Substitutions in a minibinder directed at a fungal HEAT repeat protein

The starting design was a 63-residue, three-helix minibinder that lay with its first two helices against a largely helical surface of its target, a HEAT repeat domain-containing protein from Cochliobolus sativus. All structures and outcomes described here were predicted by computation, and none was measured.

Target sequence, possibly a single domain of the protein: MDPRLSTLPLSKNASDHQSYLNAIAAQLEDENSFFREAAVIALGKQPTLPSHILQGVATQLEDKEGAIRKSTLKVLDKQPNPPDSILRAVAGRIEDEFKFIRASTITALCKQPALPDDILKTLAALLGDKHSFAQAADIEILSKQPVFPNEIVEAVAAKLDDKDDFIHAAVVEKLGK

Starting binder sequence: MEFEREFAEIFIALRAALPSPSILVAAVQIKEEFMEARKEGDEEKLKEALDKLKKLREKYESQ

This is the structural model for those sequences.
């Protein structure tokens, strides 16, 4: 890497740095997926990203290319204390068509010490969806939460009469804690 | 493989530097040459495009 180019946009002043990050973020809209992914990776080299940039990165979670969705999850997973809007965008990938995306989503959500109630309600709703690919993953995420809201406990308990022994075991474990 | 990652890193950074219109147009043209070479699997053309981009970066830095 040429040191002159790599240091110029990052070291000069705050307004230059913000303009540089905004210009990289504009390249998230490139028609070619190779350059969209390069923009995601470049933003991911920042230890923290401004909220506006994070929201732009999160839109790439809906990219048609699975590689970009995965790279995006990796960048978002590195961000400290993500706002609830970012967590909601991440949770939207729990039923992604690709196993590696679903696994990355589970990993990111499991790292959170507590998830917002609306995410927990969404995960509980997926337990009732017979066509959901993510039931096992939802149970893993839910089982790691320190506390359930009462309405979630009731929704999960209603599934204890379900013949799916996997759901039953996960719910019993959580309630016994 | 290394050529492609190096090209993308330089291109993203150069475009983000908000260069003059003449440099930006040249960079976009070089990107199109790079993309065509990728489609053809032509490693020599990939190297040529990378070299052109490095020279364009030097031109930018000399201004």

Helix 1 supplied most of the interface. Its Glu4 and Ala8 rested on target Phe34, Phe7 and Phe11 on target Phe35, and Ile12 among target Ile24, Gln27, Ala38 and Ala39. Binder Glu9 paired with target Lys45, while Arg15 met target Gln27 and Ala16 met target Tyr20 and Ala23. From helix 2, Lys31, Met35 and Arg38 together reached target Asp30, Asn32 and the two phenylalanines. Each variant was made from, and compared with, the best design up to that point, termed the baseline. Substitutions always refer to the binder.

1. Phe7Val replaced a helix 1 ring that lay against target Phe35. Predicted binding was greatly reduced, and the substitution was dropped. No reliable complex emerged, possibly because valine was too short to reach the target ring and less suited to a helix.

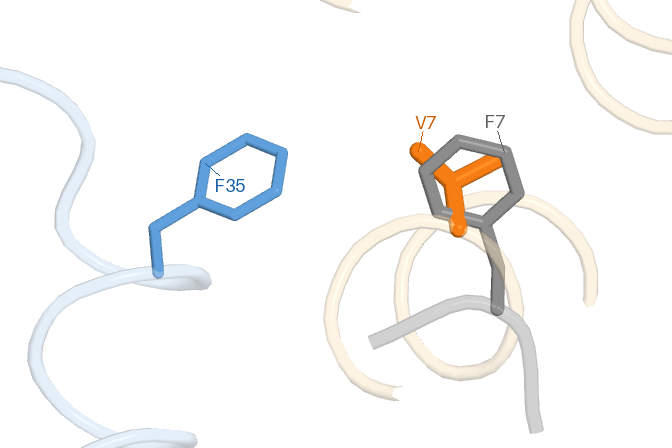
Phe7Val beside target Phe35, with the old side chain in gray, the new one in orange and the target residue in blue. In every panel, a dashed line is a polar contact in that particular model; the discussion ignores those that don't recur across predictions.

2. Phe7Leu, Glu9Val and Phe34Thr were combined, at positions that respectively contacted target Phe35, formed a salt bridge with target Lys45 and grazed target Phe34. The variant showed sharply reduced predicted binding and was set aside. Its placement was uncertain and no single substitution could be blamed, although the result again suggested a need for the ring at position 7.

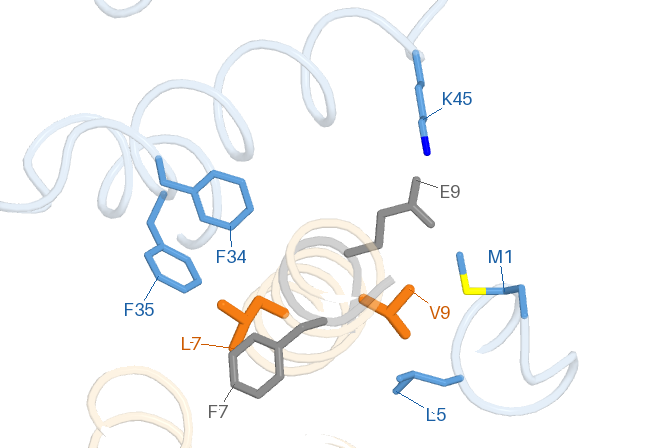
Phe7Leu and Glu9Val overlaid on the earlier pose, with target Met1, Leu5, Phe34, Phe35 and Lys45.

3. In helix 2, Met35Val shortened a side chain resting on target Asn32 and Phe35. Predicted binding was essentially unchanged, so methionine stayed. Valine only brushed target Phe35, and the binder shifted, losing the contacts of Ala8 with target Phe34 and Ala16 with target Ala23, plus the Ile12 backbone hydrogen bond to target Gln27. The contacts did not explain why these losses cost so little.

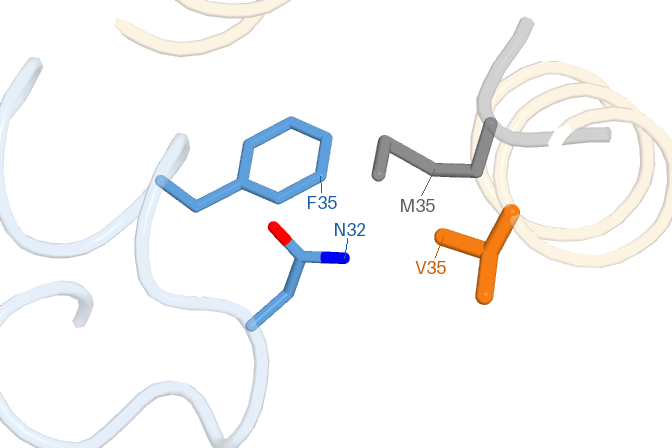
Met35Val with target Asn32 and Phe35.

4. The next variant carried Glu4Arg, Glu9Asn and Leu18Gly. Glu4 had leaned on target Phe34, Glu9 had paired with target Lys45, and the loop residue Leu18 had just reached target Ala23. A large reduction in predicted binding followed, and the baseline stood. No dependable pose was obtained. Altered charge or a more flexible loop may have contributed, but the effects could not be separated.

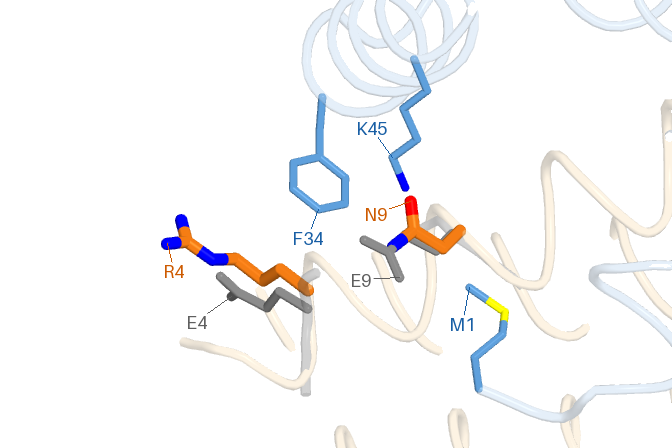
Glu9Asn and Glu4Arg overlaid on the earlier pose, with target Met1, Phe34 and Lys45.

5. Ile12Val removed one carbon from the helix 1 residue seated among target Ile24, Gln27, Ala38 and Ala39. Predicted binding improved, and this variant became the baseline. Valine gave up target Ile24 but kept the other contacts, including the backbone hydrogen bond to Gln27. Because the pose shifted, the smaller hydrophobic group may have let the helix settle more comfortably over the two alanines.

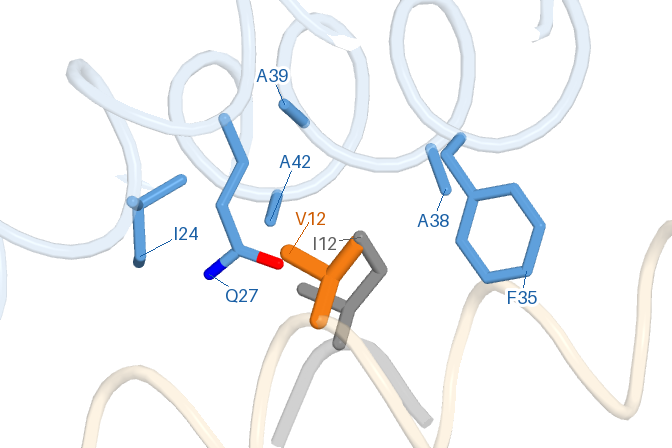
Ile12Val among target Ile24, Gln27, Phe35, Ala38, Ala39 and Ala42.

6. Met35Arg put a positive charge where methionine had contacted target Asn32 and Phe35. This greatly reduced predicted binding and was not retained. In the altered pose, arginine only skimmed target Glu31, and binder Glu9 lost its salt bridge to target Lys45. Since valine had been tolerated, the likely problem was a bulky, charged group at a site suited to nonpolar ones.

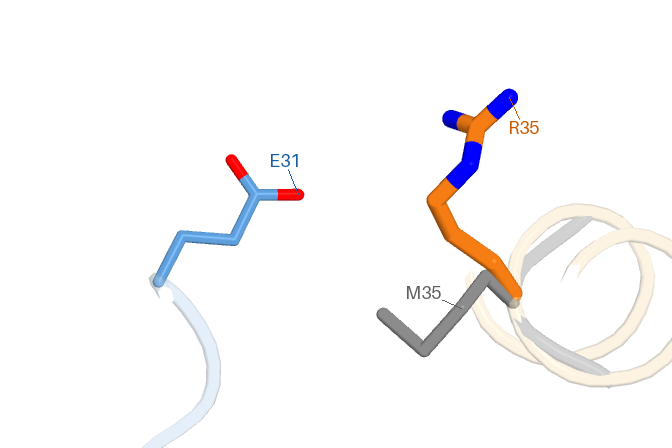
Met35Arg near target Glu31, with the old binder overlaid on the new pose.

7. Lys31Arg exchanged the helix 2 residue that formed a salt bridge with target Asp30 and lay along target Phe35. With predicted binding improved, the substitution joined the baseline. Arginine held the same partners in a shifted pose, so no new partner explained the gain. Its flat guanidinium group may have better suited both the carboxylate and the ring.

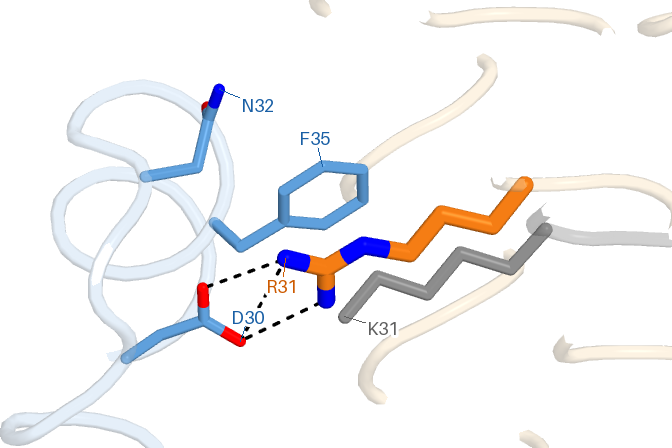
Lys31Arg with target Asp30, Asn32 and Phe35.

8. At the amino terminus, Met1Ser altered a residue with no consistent target contact. Predicted binding remained about the same, and the baseline was kept. Serine likewise found no lasting partner, as might be expected at a mobile chain end.

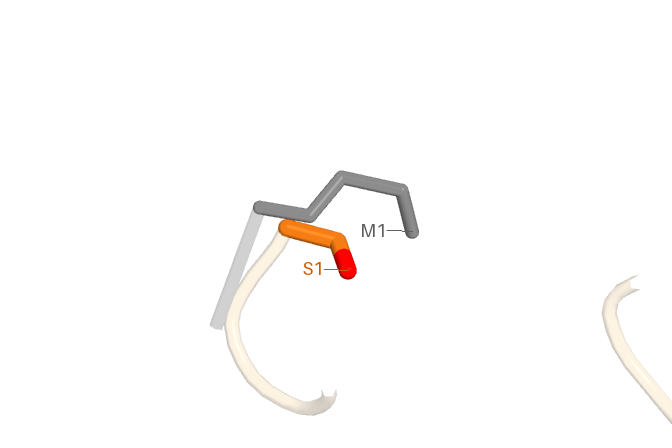
Met1Ser, with no target residue near enough to be drawn.

9. Glu9Ile, Val12Ser and Met35Gln were introduced together. In this baseline, Glu9 only grazed target Ala38, Val12 sat against target Gln27, Phe35, Ala38 and Ala39, and Met35 touched target Phe35. Predicted binding was strongly reduced, and all three were discarded. The binder could not be placed reliably. A polar serine in the mostly nonpolar site of Val12 was a plausible cause, though it was not tested alone.

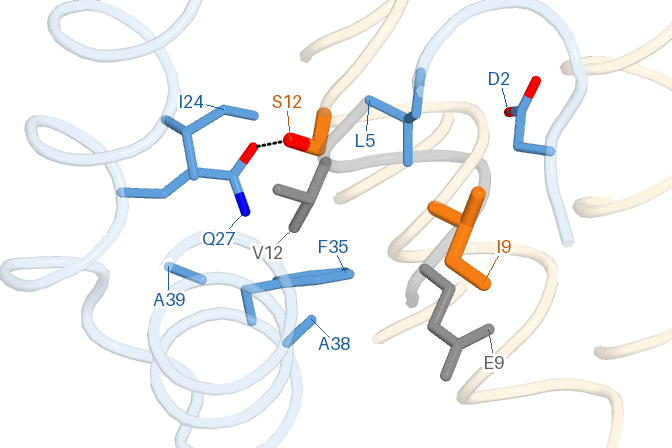
Val12Ser and Glu9Ile with target Asp2, Leu5, Ile24, Gln27, Phe35, Ala38 and Ala39.

10. Ile10Thr changed a helix 1 residue that had no regular partner on the target. The result was reduced predicted binding, so isoleucine remained. Threonine made no persistent contact either, but binder Val12 lost touch with target Ala39. Ile10 may therefore have supported the interface indirectly, through the binder's own packing.

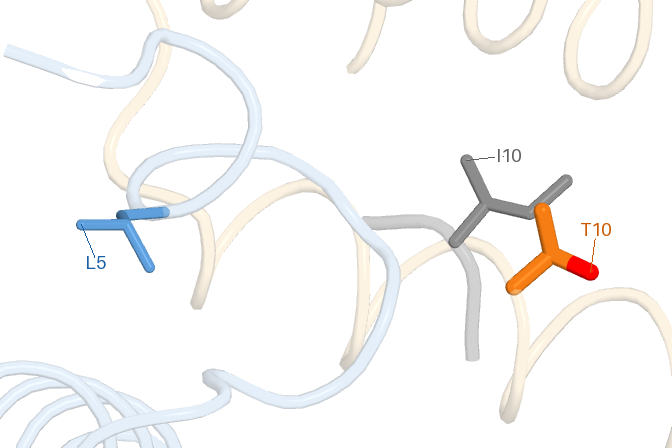
Ile10Thr with target Leu5.

11. Phe11Tyr added a hydroxyl to a helix 1 ring lying against target Phe35. This left predicted binding practically unchanged and was not adopted. Tyrosine preserved the ring contact, which probably explained the tolerance, although binder Arg15 no longer rested on target Gln27.

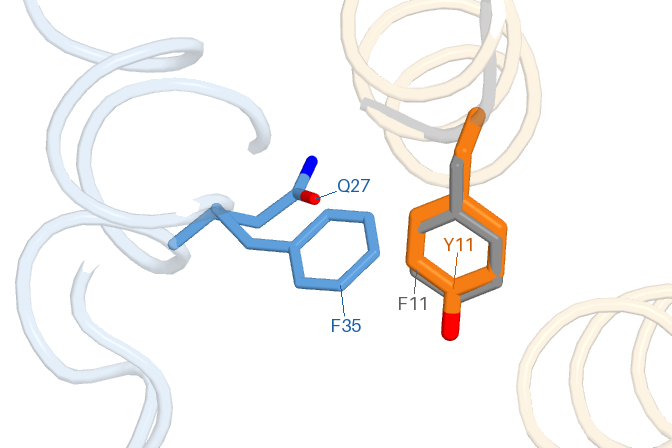
Phe11Tyr with target Gln27 and Phe35.

12. Ala8Trp placed a large indole where a methyl group on helix 1 had fitted against target Phe34 and Phe35. Predicted binding was severely reduced, and alanine was kept. No credible pose remained, suggesting that the helix passed too close to these rings to leave room for tryptophan.

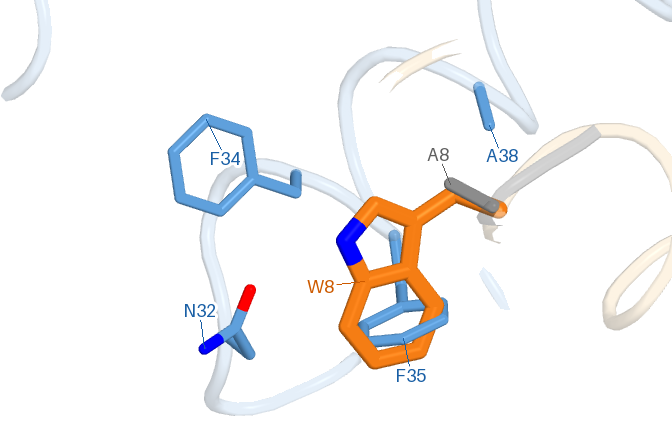
Ala8Trp overlaid on the earlier pose, with target Asn32, Phe34, Phe35 and Ala38.

13. Arg38Thr shortened a helix 2 side chain that had leaned on target Phe34. The variant had improved predicted binding and became the baseline. Threonine made no lasting target contact, so its contacts did not account for the gain. The binder did shift, and removing a long, charged side chain may have allowed a better overall fit.

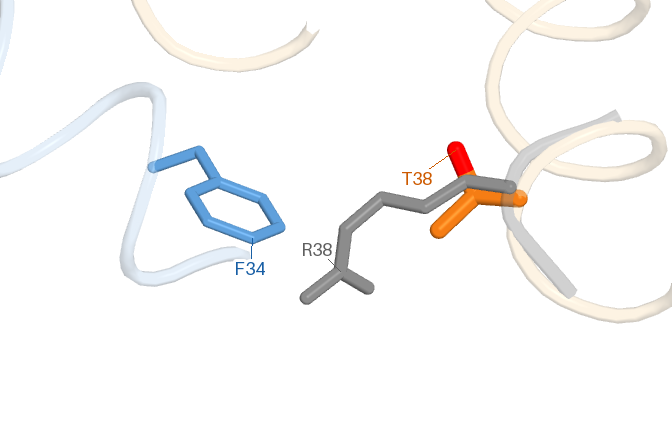
Arg38Thr with target Phe34.

14. In helix 3, Glu61Leu replaced a residue that did not consistently meet the target. No appreciable change in predicted binding resulted, and glutamate stayed. The pose moved and leucine brushed target Asp2 and Arg4, contacts apparently too slight to matter.

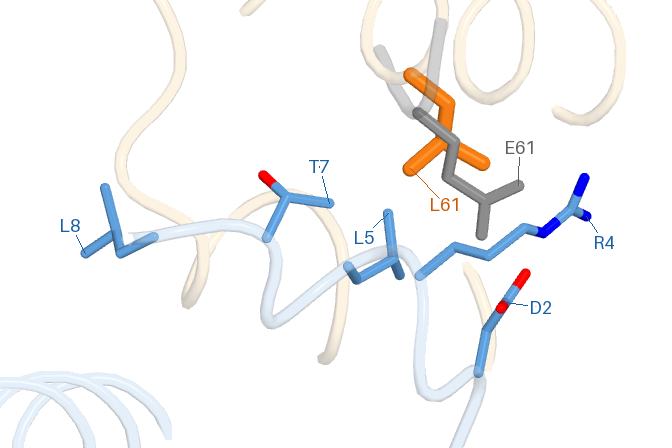
Glu61Leu with target Asp2, Arg4, Leu5, Thr7 and Leu8.

15. Glu9Tyr, Ala13Val and Arg15Lys were combined in helix 1. In the baseline, Glu9 paired with target Lys45, Ala13 just reached target Tyr20, and Arg15 lay on target Gln27. Predicted binding was improved, and all three were carried forward. Tyr9 spread across target Ile41, Ala42 and Lys45, Val13 packed against target Tyr20, and Lys15 kept the contact with target Gln27. Binder Arg5 also came to rest on target Phe34. Broader nonpolar packing may have outweighed the lost salt bridge, but no substitution could be credited individually.

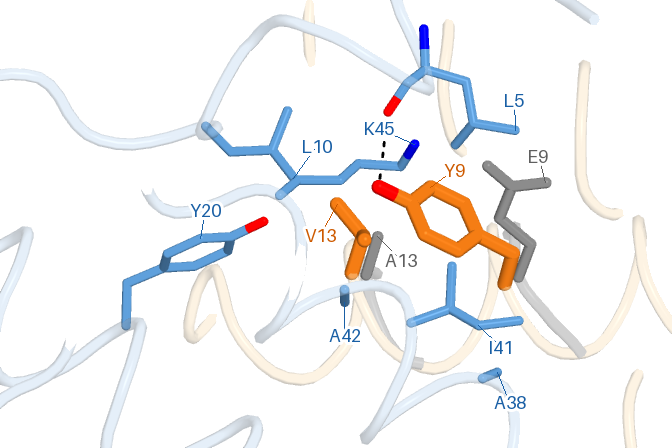
Glu9Tyr and Ala13Val with target Leu5, Leu10, Tyr20, Ala38, Ile41, Ala42 and Lys45.

16. Phe11Tyr was made again in the new baseline, where Phe11 still contacted target Phe35. Predicted binding was once more about unchanged, and phenylalanine was retained. Tyrosine met the same ring, implying that its hydroxyl was accommodated but added little.

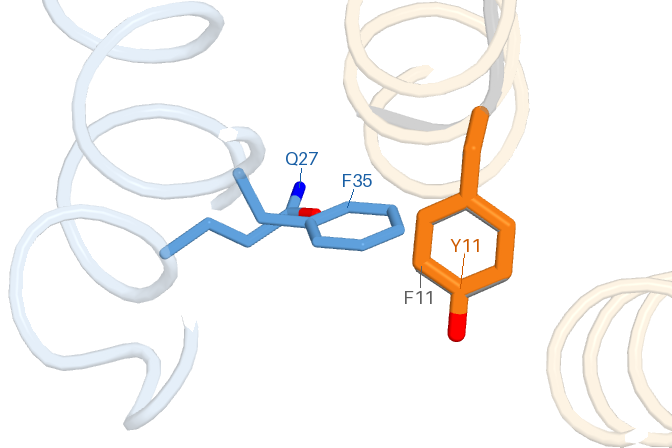
Phe11Tyr beside target Gln27 and Phe35.

17. Val12Ile, Ala16Tyr and Tyr60Met were introduced together. Val12 had contacted target Gln27, Phe35, Ala38 and Ala39, Ala16 had nestled against target Tyr20, Ala23 and Ile24, and Tyr60 in helix 3 had no regular target partner. The combination greatly reduced predicted binding and was rejected. It gave no trustworthy complex. Because isoleucine had fitted at position 12 in the starting design, crowding by Tyr16 seemed the likelier cause, although the substitutions were not separated.

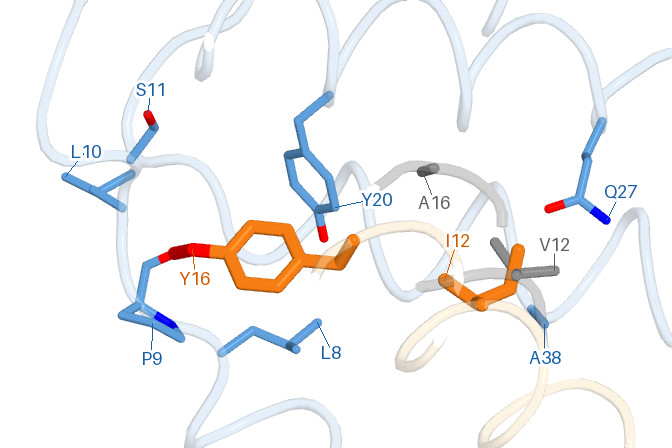
Val12Ile and Ala16Tyr with target Leu8, Pro9, Leu10, Ser11, Tyr20, Gln27 and Ala38.

The best design was variant 15, which carried Glu9Tyr, Ile12Val, Ala13Val, Arg15Lys, Lys31Arg and Arg38Thr. Its interface was modelled with confidence, and its predicted binding was greatly improved over that of the starting design.

Final binder sequence: MEFEREFAYIFVVLKAALPSPSILVAAVQIREEFMEATKEGDEEKLKEALDKLKKLREKYESQ

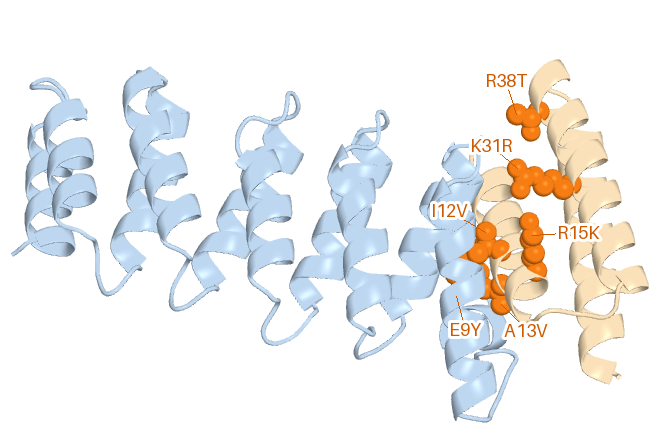
The final complex, with the target in pale blue, the binder in pale orange and side chains that differ from the start as orange spheres.

Overall, the predictions favored a binder that enclosed target Phe34 and Phe35, with aromatic rings at positions 7 and 11, a small residue at 8 and a nonpolar one at 35. In the final model, binder Met1, Glu4 and Arg5 also lay against target Phe34, with Arg5 forming a salt bridge to target Glu37. Valine was preferred to isoleucine at position 12, over target Ala38 and Ala39, and arginine to lysine at 31, opposite target Asp30. Threonine was preferred to arginine at 38. Tyr9, Val13 and Lys15 were favored as a set, which extended the packing toward target Ile41 and Tyr20.

The predictions argued against valine at binder position 7, tryptophan at 8, arginine at 35 and threonine in place of Ile10. Less certainly, since the evidence came from combined substitutions, they also disfavored a polar residue at 12 and a large one at 16, where compact nonpolar side chains appeared to fit this target best.